User: The target is a bacterial leucine rich repeat variant, and the binder is a nanobody.
Target sequence: MKQVPREYIRVGRPDVTESTLNGFVIDGEDMVRRRIAESERATAEMLEKLAGDHSRAVRKAVAANKSTPLSVLKILARDFDVDVRFSMAENNNLPESVLFILAKDENPYVSARAQAALARKAS
Starting nanobody: EVQLVESGGGLVQPGGSLRLSCVGSGRISDLYYVGWYRQAPGQEPEFLARILFNGIINYADSVKGRFTISRDLAKSTVYLQMDYLKPEDTAVYYCNALDDGPDGEAWGQGTQVTVSS

The predicted pose of the binder on its target:
């Protein structure tokens, strides 16, 4: 419990303000930024900023958020970190246009996984 | 379709500096990102740095603190300032970008950087 910042708990509360969330997008610790990226309360603008986060855990969370704009998902589908791209390829709920990008990935684990995800959607 | 042209490569001594340029055919502010990779012979391409459309910058850990990416929107140019160069930095350096087209990823032809005494 001492290892969890109080801000981590705060950003998960239903009464947190957008202003507070925006502040922690900029100045929060990795765990706090990741929790914002996971939140249903994250705005498109927050997710756009967090798509460029230095932490791959944060970028993975952005890719998994239901509210993430298509343009941001396309950026993340070409992320420089293979772990981000692979985690996306495992997500059957991504738009097909994003899965098609991942299905052409140079990394065979990413491309094979995305092809499998596309096949499951077709059934 | 965006076209990218790199320049600024060359031969430099260890500890030296170079600035690479990447000129885009359109407005680089309209691109999702512009960035730099490098590839040494027999190696896979290595990500170095990128600037996203909203100005956020990512660096690979291997070059953080030595390389600086920047852009000049008026000149449609992205720069990679490389300081404290080492022989291990010897590679072909590629500019790349993503736009919103159907095959939106673009690559330059590459520029050789050689670091040796």
């Amino acid at each position: 419990m001492k290892q969890v910042p109080r801000e981590y708990i705060r950003v998960g509360r239903p009464d947190v303000t957008e202003s507070t969330l925006n502040g922690f997008v900029i100045d929060g610790e990795d765990m706090v930024r990741r929790r914002i990226a996971e939140s249903e309360r994250a705005t498109a603008e927050m997710l756009e900023k967090l798509a460029g986060d230095h932490s791959r855990a944060v970028r993975k969370a952005v890719a998994a958020n239901k509210s993430t704009p298509l343009s941001v998902l396309k950026i993340l589908a070409r992320d420089f970190d293979v772990d981000v791209r692979f985690s996306m390829a495992e997500n059957n709920n991504l738009p097909e246009s994003v899965l098609f990008i991942l299905a052409k990935d140079e990394n065979p684990y990413v491309s094979a996984r995305a092809q499998a995800a596309l096949a499951r959607k077709a059934s | 379709e965006v076209q990218l042209v790199e320049s600024g490569g060359g031969l430099v001594q260890p500890g030296g500096s170079l600035r690479l340029s990447c000129v885009g055919s359109g407005r680089i502010s309209d691109l999702y990102y512009v960035g730099w990779y490098r590839q040494a012979p027999g190696q896979e391409p290595e990500f170095l740095a990128r600037i996203l459309f909203n100005g956020i910058i990512n660096y690979a850990d291997s070059v953080k603190g030595r390389f600086t990416i920047s852009r000049d929107l008026a000149k449609s140019t992205v720069y990679l300032q490389m300081d404290y160069l080492k022989p291990e930095d010897t590679a072909v350096y590629y500019c790349n970008a993503l736009d919103d087209g159907p095959d939106g990823e673009a690559w330059g032809q590459g520029t050789q950087v050689t670091v040796s005494s």
Every structure and binding effect we discuss is a computed prediction, not a measurement. Residues are numbered sequentially along each chain. With the starting design as the baseline, take E105D in CDR3. Is that variant predicted to bind the target less well than the baseline?

Advisor: No, it is predicted to bind about as well. In the baseline, the binder's Glu105 packs on the target's Arg78 and forms a salt bridge with it. Asp105 is one carbon shorter but still acidic, and it keeps both contacts, which probably explains why so little changes. Elsewhere, the binder's Leu98 stops packing on the target's Ile75, at no visible cost. The baseline stays as it was.

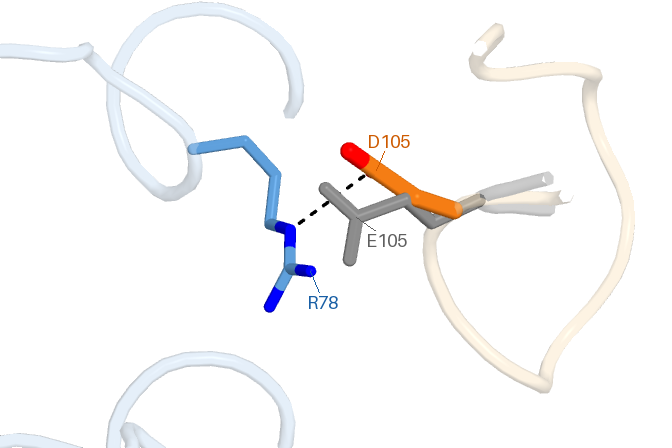
E105D beside the target's Arg78, with the old side chain in gray, the new one in orange and the target in blue. Each close-up shows one of several predicted models, with close polar atoms joined by dashes; only those that persist from model to model count as bonds in the text.

User: Staying in CDR3, is D100V expected to be tolerated without loss of affinity?

Advisor: No, a large loss of affinity is predicted. The contacts don't explain it: the binder's Asp100 has no steady contact with the target in the baseline, and the model doesn't settle on a reliable pose for the Val100 variant. What we can say is that the change swaps a negatively charged side chain for a greasy one, and the loss of that charge may matter in a way the contact list doesn't show. The starting design remains the baseline.

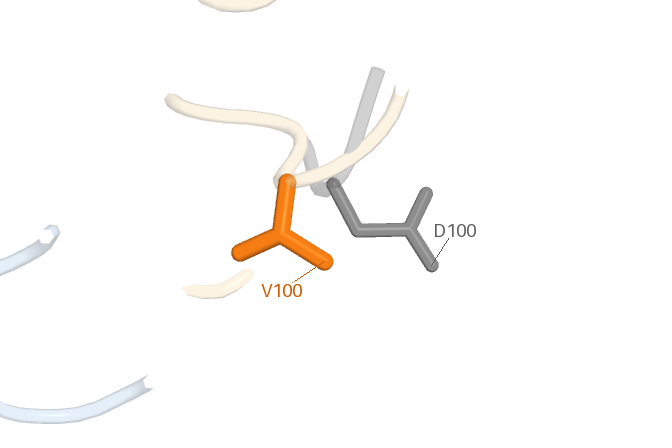
D100V laid onto the earlier design's pose, with no target residue close enough to be drawn.

User: Next is L52F in CDR2. If we make it, do we lose predicted affinity?

Advisor: Yes, predicted affinity falls a long way. The binder's Leu52 makes only slight contact with two small target residues, Ala51 and Gly52. Phe52 is bulkier, and its pose can't be trusted, so there are no new contacts to read. One plausible inference is that this spot has little room for a larger ring. The baseline is unchanged.

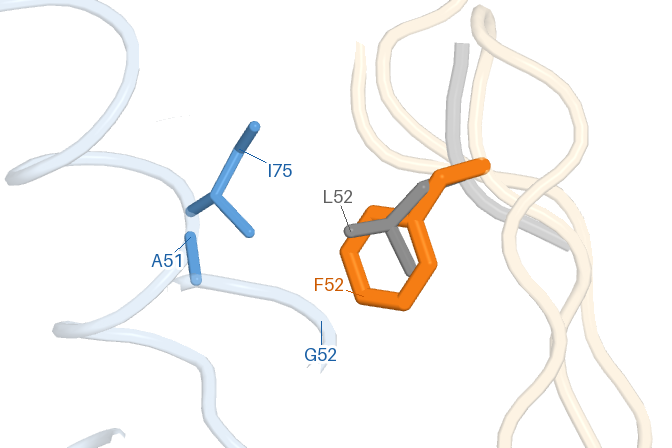
L52F laid onto the earlier design's pose, near the target's Ala51, Gly52 and Ile75.

User: Now F53Y, also in CDR2. If we introduced it, should we expect the binder to improve?

Advisor: Yes, improvement is predicted. In the baseline, the binder's Phe53 packs on the target's Glu48 and Ile75. Tyr53 still packs on Ile75, and it now makes a hydrogen bond to Glu48. That new polar contact may contribute, but it isn't the only difference. The binder's Asp100 gains a salt bridge with the target's Lys74, while the binder's Asn54 loses its hydrogen bond to the backbone of Glu48. The contacts can't divide the gain between these shifts. This variant, with Tyr53, becomes the baseline.

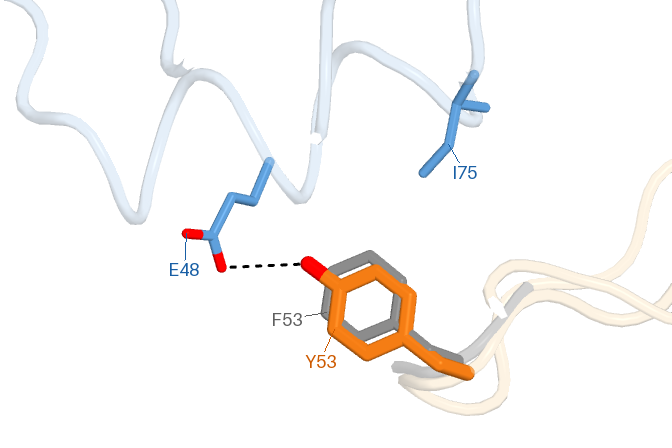
F53Y beside the target's Glu48 and Ile75.

User: On that new baseline, consider Y32L in CDR1. How does the variant stack up on predicted binding?

Advisor: It is predicted to come out ahead. The binder's Tyr32 packs on the target's Ser71 and Ile75, whereas Leu32 packs on Ile75 alone. A compact, greasy side chain probably suits Ile75 better than a large ring carrying a hydroxyl. The surroundings shift too. The binder's Arg50 gives up its salt bridge with Asp79 and its packing on Phe80, moves away from the like-charged Arg59, and hydrogen-bonds to the backbone of Arg78. The backbone of the binder's Asp100 also gains a hydrogen bond to Lys74. The baseline now carries Leu32 and Tyr53.

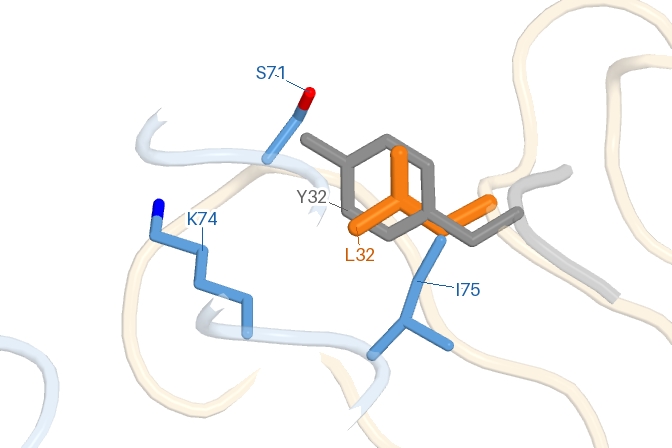
Y32L beside the target's Ser71, Lys74 and Ile75.

User: Let's return to E105D, this time on the updated baseline. Is its predicted effect on affinity positive, negative or null?

Advisor: Null, as far as the predictions can tell. Here the binder's Asp105 keeps the salt bridge with the target's Arg78 but loses the packing that Glu105 had on it. A shorter acid reaches the same opposite charge with less surface in contact, and that seems to make little difference. Glu105 stays in the baseline.

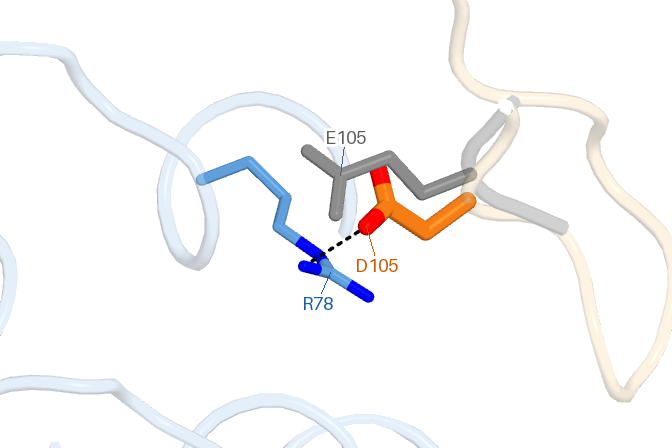
E105D beside the target's Arg78, on the updated baseline.

User: Back in CDR2, does the I56Y variant bind less well than the baseline in the predictions?

Advisor: Yes, far less well. The listed contacts don't reveal why, because Ile56 and Tyr56 both pack on the target's Lys49 and Gly52. The difference may lie in size and polarity: tyrosine brings a larger ring and a hydroxyl to a place that a medium-sized, greasy side chain already fills. It's a useful reminder that touching the same residues doesn't mean fitting them equally well. The baseline keeps Ile56.

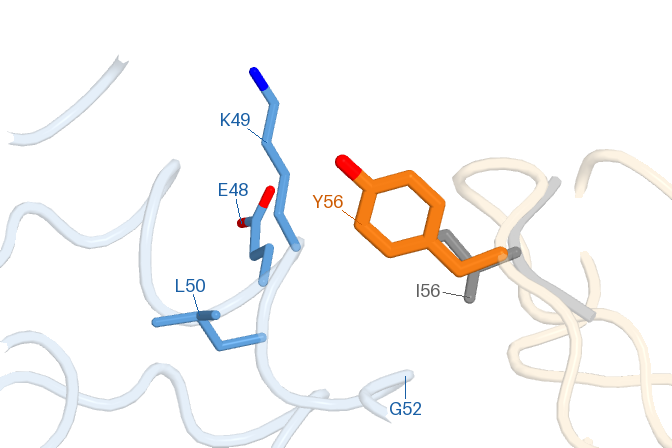
I56Y beside the target's Glu48, Lys49, Leu50 and Gly52.

User: What about E105S, which takes the acid away altogether? Is it predicted to be tolerated without loss of affinity?

Advisor: Yes, it is tolerated, with predicted affinity about the same. Ser105 has no charge, so the salt bridge with the target's Arg78 disappears and only a slight contact is left. Meanwhile the binder's Arg50 regains its salt bridge with Asp79 and its packing on Phe80. It also sits near the like-charged Arg59 again and loses its hydrogen bond to the backbone of Arg78. Those shifts may offset the lost salt bridge, or that bridge may simply add little. The baseline is still the one with Leu32, Tyr53 and Glu105.

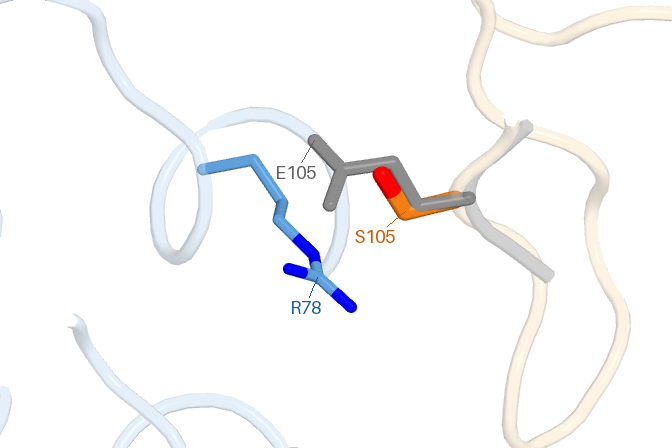
E105S beside the target's Arg78.

User: Now three changes at once: Y33P in CDR1, N58G in CDR2 and D100V in CDR3. If we make them together, do we lose predicted affinity?

Advisor: Yes, a great deal of it. In the baseline, the binder's Tyr33 packs on the target's Ile75 and Arg78. Asn58 hydrogen-bonds to the backbone of Gly52 and packs on Phe80. Asp100 forms a salt bridge with Lys74, and its backbone hydrogen-bonds to the same residue. Pro33 has no aromatic ring, Gly58 has no side chain to offer, and Val100 has no charge, so each change removes something that could hold the target. The model finds no dependable pose, and the losses can't be separated here, although D100V alone was also predicted to be very harmful in the starting design. The baseline stands.

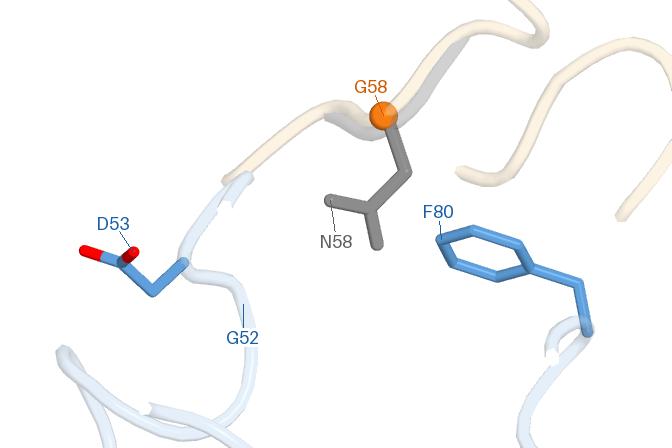
N58G, from the triple variant, laid onto the earlier design's pose near the target's Gly52, Asp53 and Phe80.

User: Another triple: Y33F, Y53F and E105D. Y53F restores the original residue at that position. If we introduced all three, should we expect the binder to improve?

Advisor: Yes, improvement is predicted. The binder's Phe33 packs on the target's Ile75 and Arg78, just as Tyr33 did. Phe53 gives up the hydrogen bond to Glu48 but packs on both Glu48 and Ile75. Asp105 keeps its salt bridge with Arg78 and loses the packing. Around them, Leu32 now also packs on Lys74, and Arg50 trades its hydrogen bond to the backbone of Arg78 for a salt bridge with Asp79, close to Arg59. Removing two hydroxyls may suit the greasy surface around Ile75, but the gain belongs to the set; only E105D has been seen alone, with no clear effect. The new baseline has Leu32, Phe33, Phe53 and Asp105.

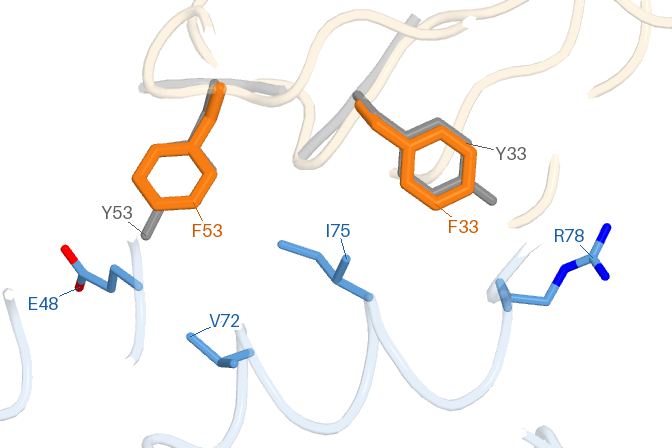
Y53F and Y33F beside the target's Glu48, Val72, Ile75 and Arg78.

User: On that baseline, how does a variant with R50Y, I56V and N58Y, all in CDR2, stack up on predicted binding?

Advisor: Far behind. The binder's Arg50 has a salt bridge with the target's Asp79 and packs on Phe80, though it also sits close to the like-charged Arg59. Ile56 packs on Lys49 and Gly52, while Asn58 hydrogen-bonds to the backbone of Gly52 and packs on Phe80. Tyr50 can't replace the positive charge, which may be part of the problem. With three changes and no reliable pose, though, the blame can't be assigned. The baseline doesn't move.

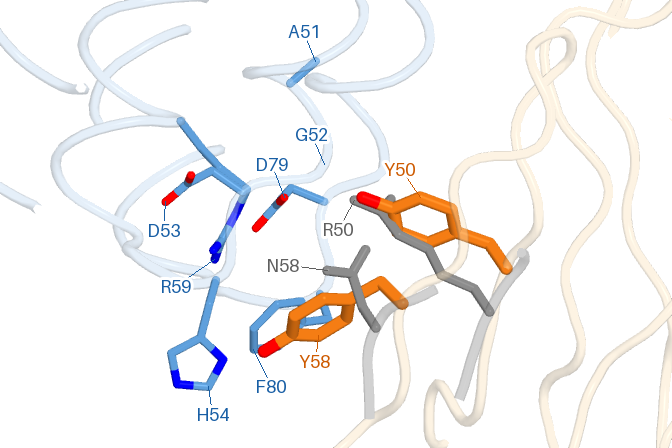
R50Y and N58Y near the target's Ala51, Gly52, Asp53, His54, Arg59, Asp79 and Phe80.

User: Position 32 again, now L32W. Is its predicted effect on affinity positive, negative or null?

Advisor: Negative, and strongly so. The binder's Leu32 packs on the target's Lys74 and Ile75; Trp32 packs on Ser71 and Ile75 instead. Several neighbors lose contacts as well: Phe33 no longer packs on Ile75, Leu98 no longer packs on Lys74, and the backbone of Asp100 loses its hydrogen bond to Lys74. The much larger ring system probably disturbs the surrounding fit. Leu32 stays in the baseline.

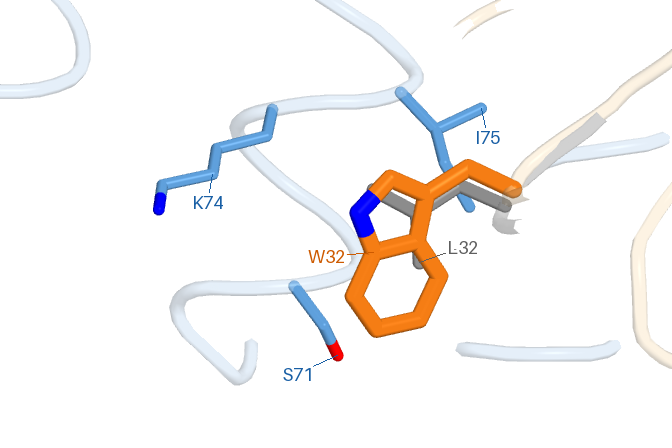
L32W beside the target's Ser71, Lys74 and Ile75.

User: Does the L98I variant, in CDR3, bind less well than the baseline in the predictions?

Advisor: Yes, less well. The binder's Leu98 packs on the target's Lys74 and Arg78, and Ile98 keeps only the contact with Arg78. The two side chains are equally greasy and have the same number of atoms, so the difference is probably one of shape: isoleucine branches closer to the backbone. The baseline keeps Leu98.

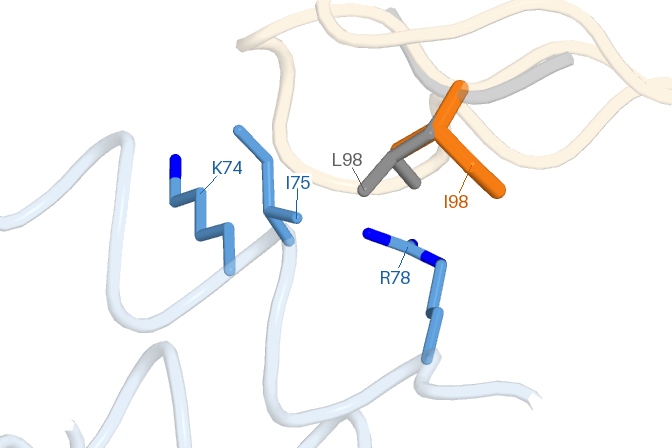
L98I beside the target's Lys74, Ile75 and Arg78.

User: And L98Y at the same position? Is it predicted to be tolerated without loss of affinity?

Advisor: No, a large loss is predicted. Tyr98 packs on the same two target residues as Leu98, Lys74 and Arg78, so its own contacts look intact. The visible losses are next door: the binder's Leu32 stops packing on Lys74, and the backbone of Asp100 loses its hydrogen bond to that residue. The bulkier ring may be crowding its neighbors. The baseline is unchanged.

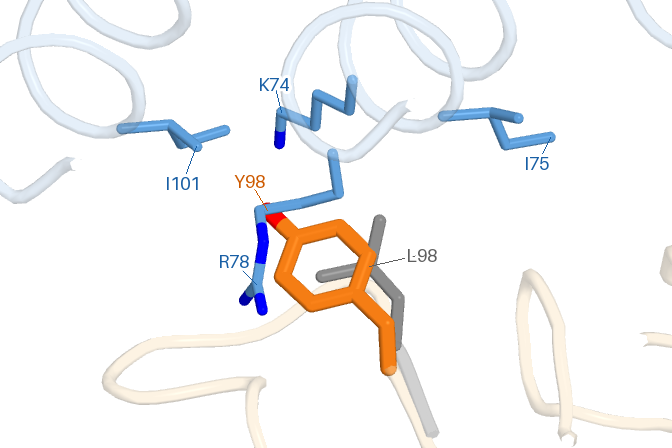
L98Y beside the target's Lys74, Ile75, Arg78 and Ile101.

User: Further along CDR3, if we make D103Y, do we lose predicted affinity?

Advisor: No, it is kept at about the same level. The binder's Asp103 has a salt bridge with the target's Lys104, while Tyr103 has no steady contact with the target at all. The binder's Asp105 does gain packing on Arg78, which may make up for a little. The simplest inference is that the salt bridge with Lys104 contributes little in the model. With no clear gain, Asp103 stays in the baseline.

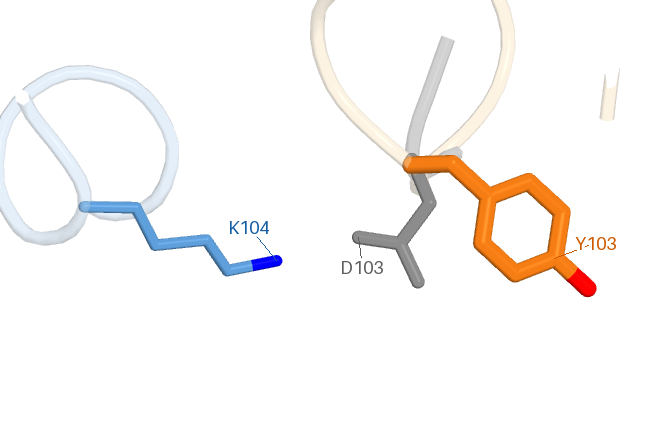
D103Y beside the target's Lys104.

User: R50K in CDR2 keeps the positive charge. If we introduced it, should we expect the binder to improve?

Advisor: No, expect a large decline. The binder's Arg50 has its salt bridge with the target's Asp79 and packs on Phe80. Lys50 makes only slight contacts with Ile75, Arg78, Asp79 and Phe80. The binder's Asn96 picks up a hydrogen bond to Arg78, but that evidently doesn't compensate. Positive charge alone seems not to be enough; arginine's larger, flatter head group probably matters too. Arg50 stays.

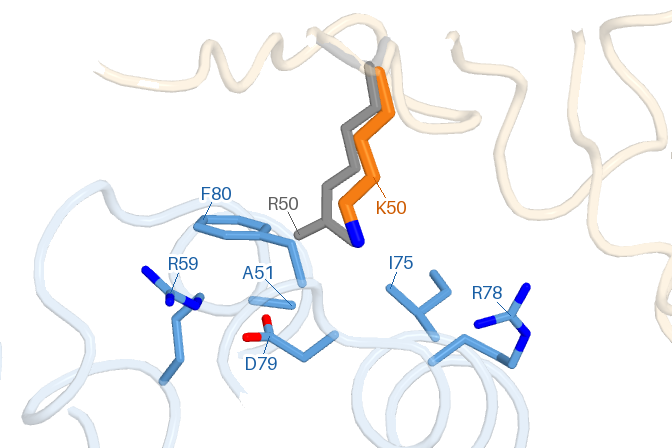
R50K near the target's Ala51, Arg59, Ile75, Arg78, Asp79 and Phe80.

User: Now F33W in CDR1, N54E in CDR2 and G101S in CDR3, all together. How does that variant stack up on predicted binding?

Advisor: Far behind the baseline. The binder's Phe33 packs on the target's Ile75 and Arg78, Asn54 hydrogen-bonds to the backbone of Glu48, and Gly101 only grazes Lys74. Glu54 would place a negative charge near the target's own Glu48, a likely source of repulsion. Trp33 is also bulkier than Phe33. The predicted pose is too uncertain to show which change does the harm, so none can be singled out. The baseline holds.

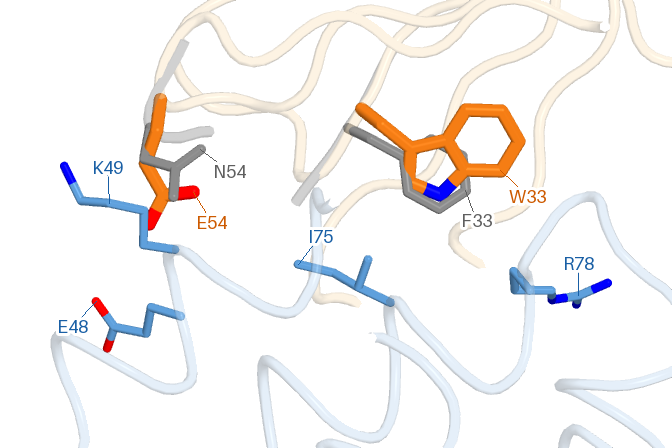
F33W and N54E near the target's Glu48, Lys49, Ile75 and Arg78.

User: Another combination: N54K and N58K in CDR2, with L98V in CDR3. Is the predicted effect on affinity positive, negative or null?

Advisor: Negative, by a wide margin. Both asparagines in the baseline hydrogen-bond to the target's backbone, Asn54 at Glu48 and Asn58 at Gly52, and Asn58 also packs on Phe80. Replacing these small neutral side chains with long, charged lysines may well cost those contacts. Val98 is also smaller than Leu98, which packs on Lys74 and Arg78. Again there is no trustworthy pose, and the three effects can't be untangled. The baseline is retained.

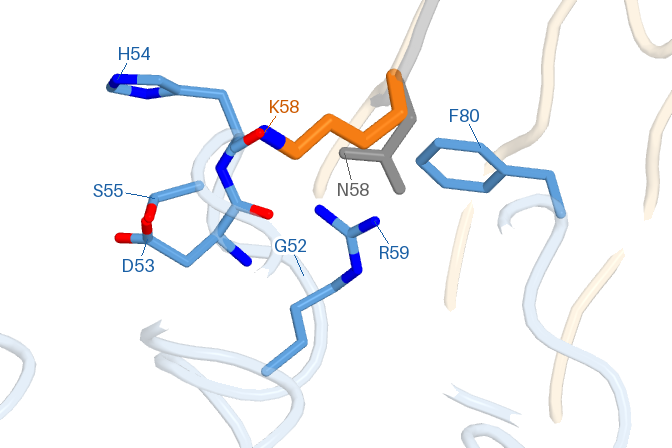
N58K, from the triple variant, laid onto the earlier design's pose near the target's Gly52, Asp53, His54, Ser55, Arg59 and Phe80.

User: Consider N96W in CDR3. Does this variant bind less well than the baseline in the predictions?

Advisor: Yes, less well. The binder's Asn96 hardly contacts the target's Arg78, whereas Trp96 packs on it. The added contact would suggest a gain, so the contacts don't explain the result. The large ring system may carry a cost elsewhere that they don't show. Asn96 stays.

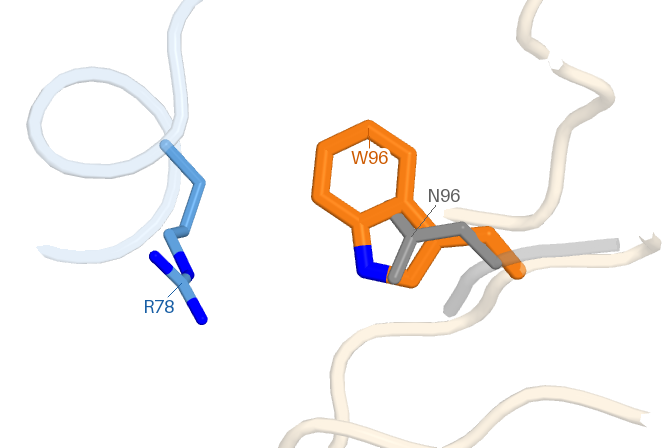
N96W beside the target's Arg78.

User: So which design is the overall best, and how does it differ from the start?

Advisor: It is the variant that brought in Y33F, Y53F and E105D on top of Y32L. Compared with the start, it has three net changes, Y32L, Y33F and E105D, because position 53 is back to Phe. It is predicted to bind far better than the starting design, and its modelled interface is confident.
Final design: EVQLVESGGGLVQPGGSLRLSCVGSGRISDLLFVGWYRQAPGQEPEFLARILFNGIINYADSVKGRFTISRDLAKSTVYLQMDYLKPEDTAVYYCNALDDGPDGDAWGQGTQVTVSS

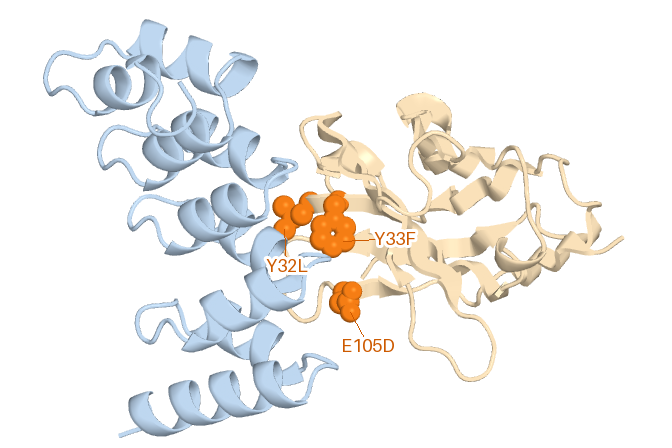
The whole final complex, with the target in pale blue, the binder in pale orange and the side chains that differ from the start as orange spheres.

User: What does this target want from a binder, then?

Advisor: The predictions favor a compact, greasy center around the target's Ile75, Lys74 and Arg78. At binder position 32 they favor Leu over Tyr or Trp, and at 98 they favor Leu over Ile or Tyr. Phe33 belongs to the best set, though its own share is unproven. At 53, Tyr helped in the starting design, yet Phe returned in a combination that did better still, so an aromatic ring looks suitable and the hydroxyl's value depends on context.

Around that center, they favor keeping Arg50, which can pair with Asp79 and pack on Phe80; Lys is a poor substitute. Ile56 is preferred to Tyr beside Lys49 and Gly52, and Leu52 to Phe. Asn54 and Asn58 look worth keeping for their hydrogen bonds to the target's backbone, but they were changed only in combinations, so that advice is tentative. Asp100 also looks important: losing its charge was very costly in the starting design, and in the final one it pairs with Lys74.

Positions 105 and 103 are more forgiving. Asp, Glu and Ser come out about level at 105, as do Asp and Tyr at 103, so those salt bridges look optional. What the predictions warn against most is bulk: large rings at 32, 52, 56, 96 or 98 are all expected to weaken binding, even where they touch the same target residues or more.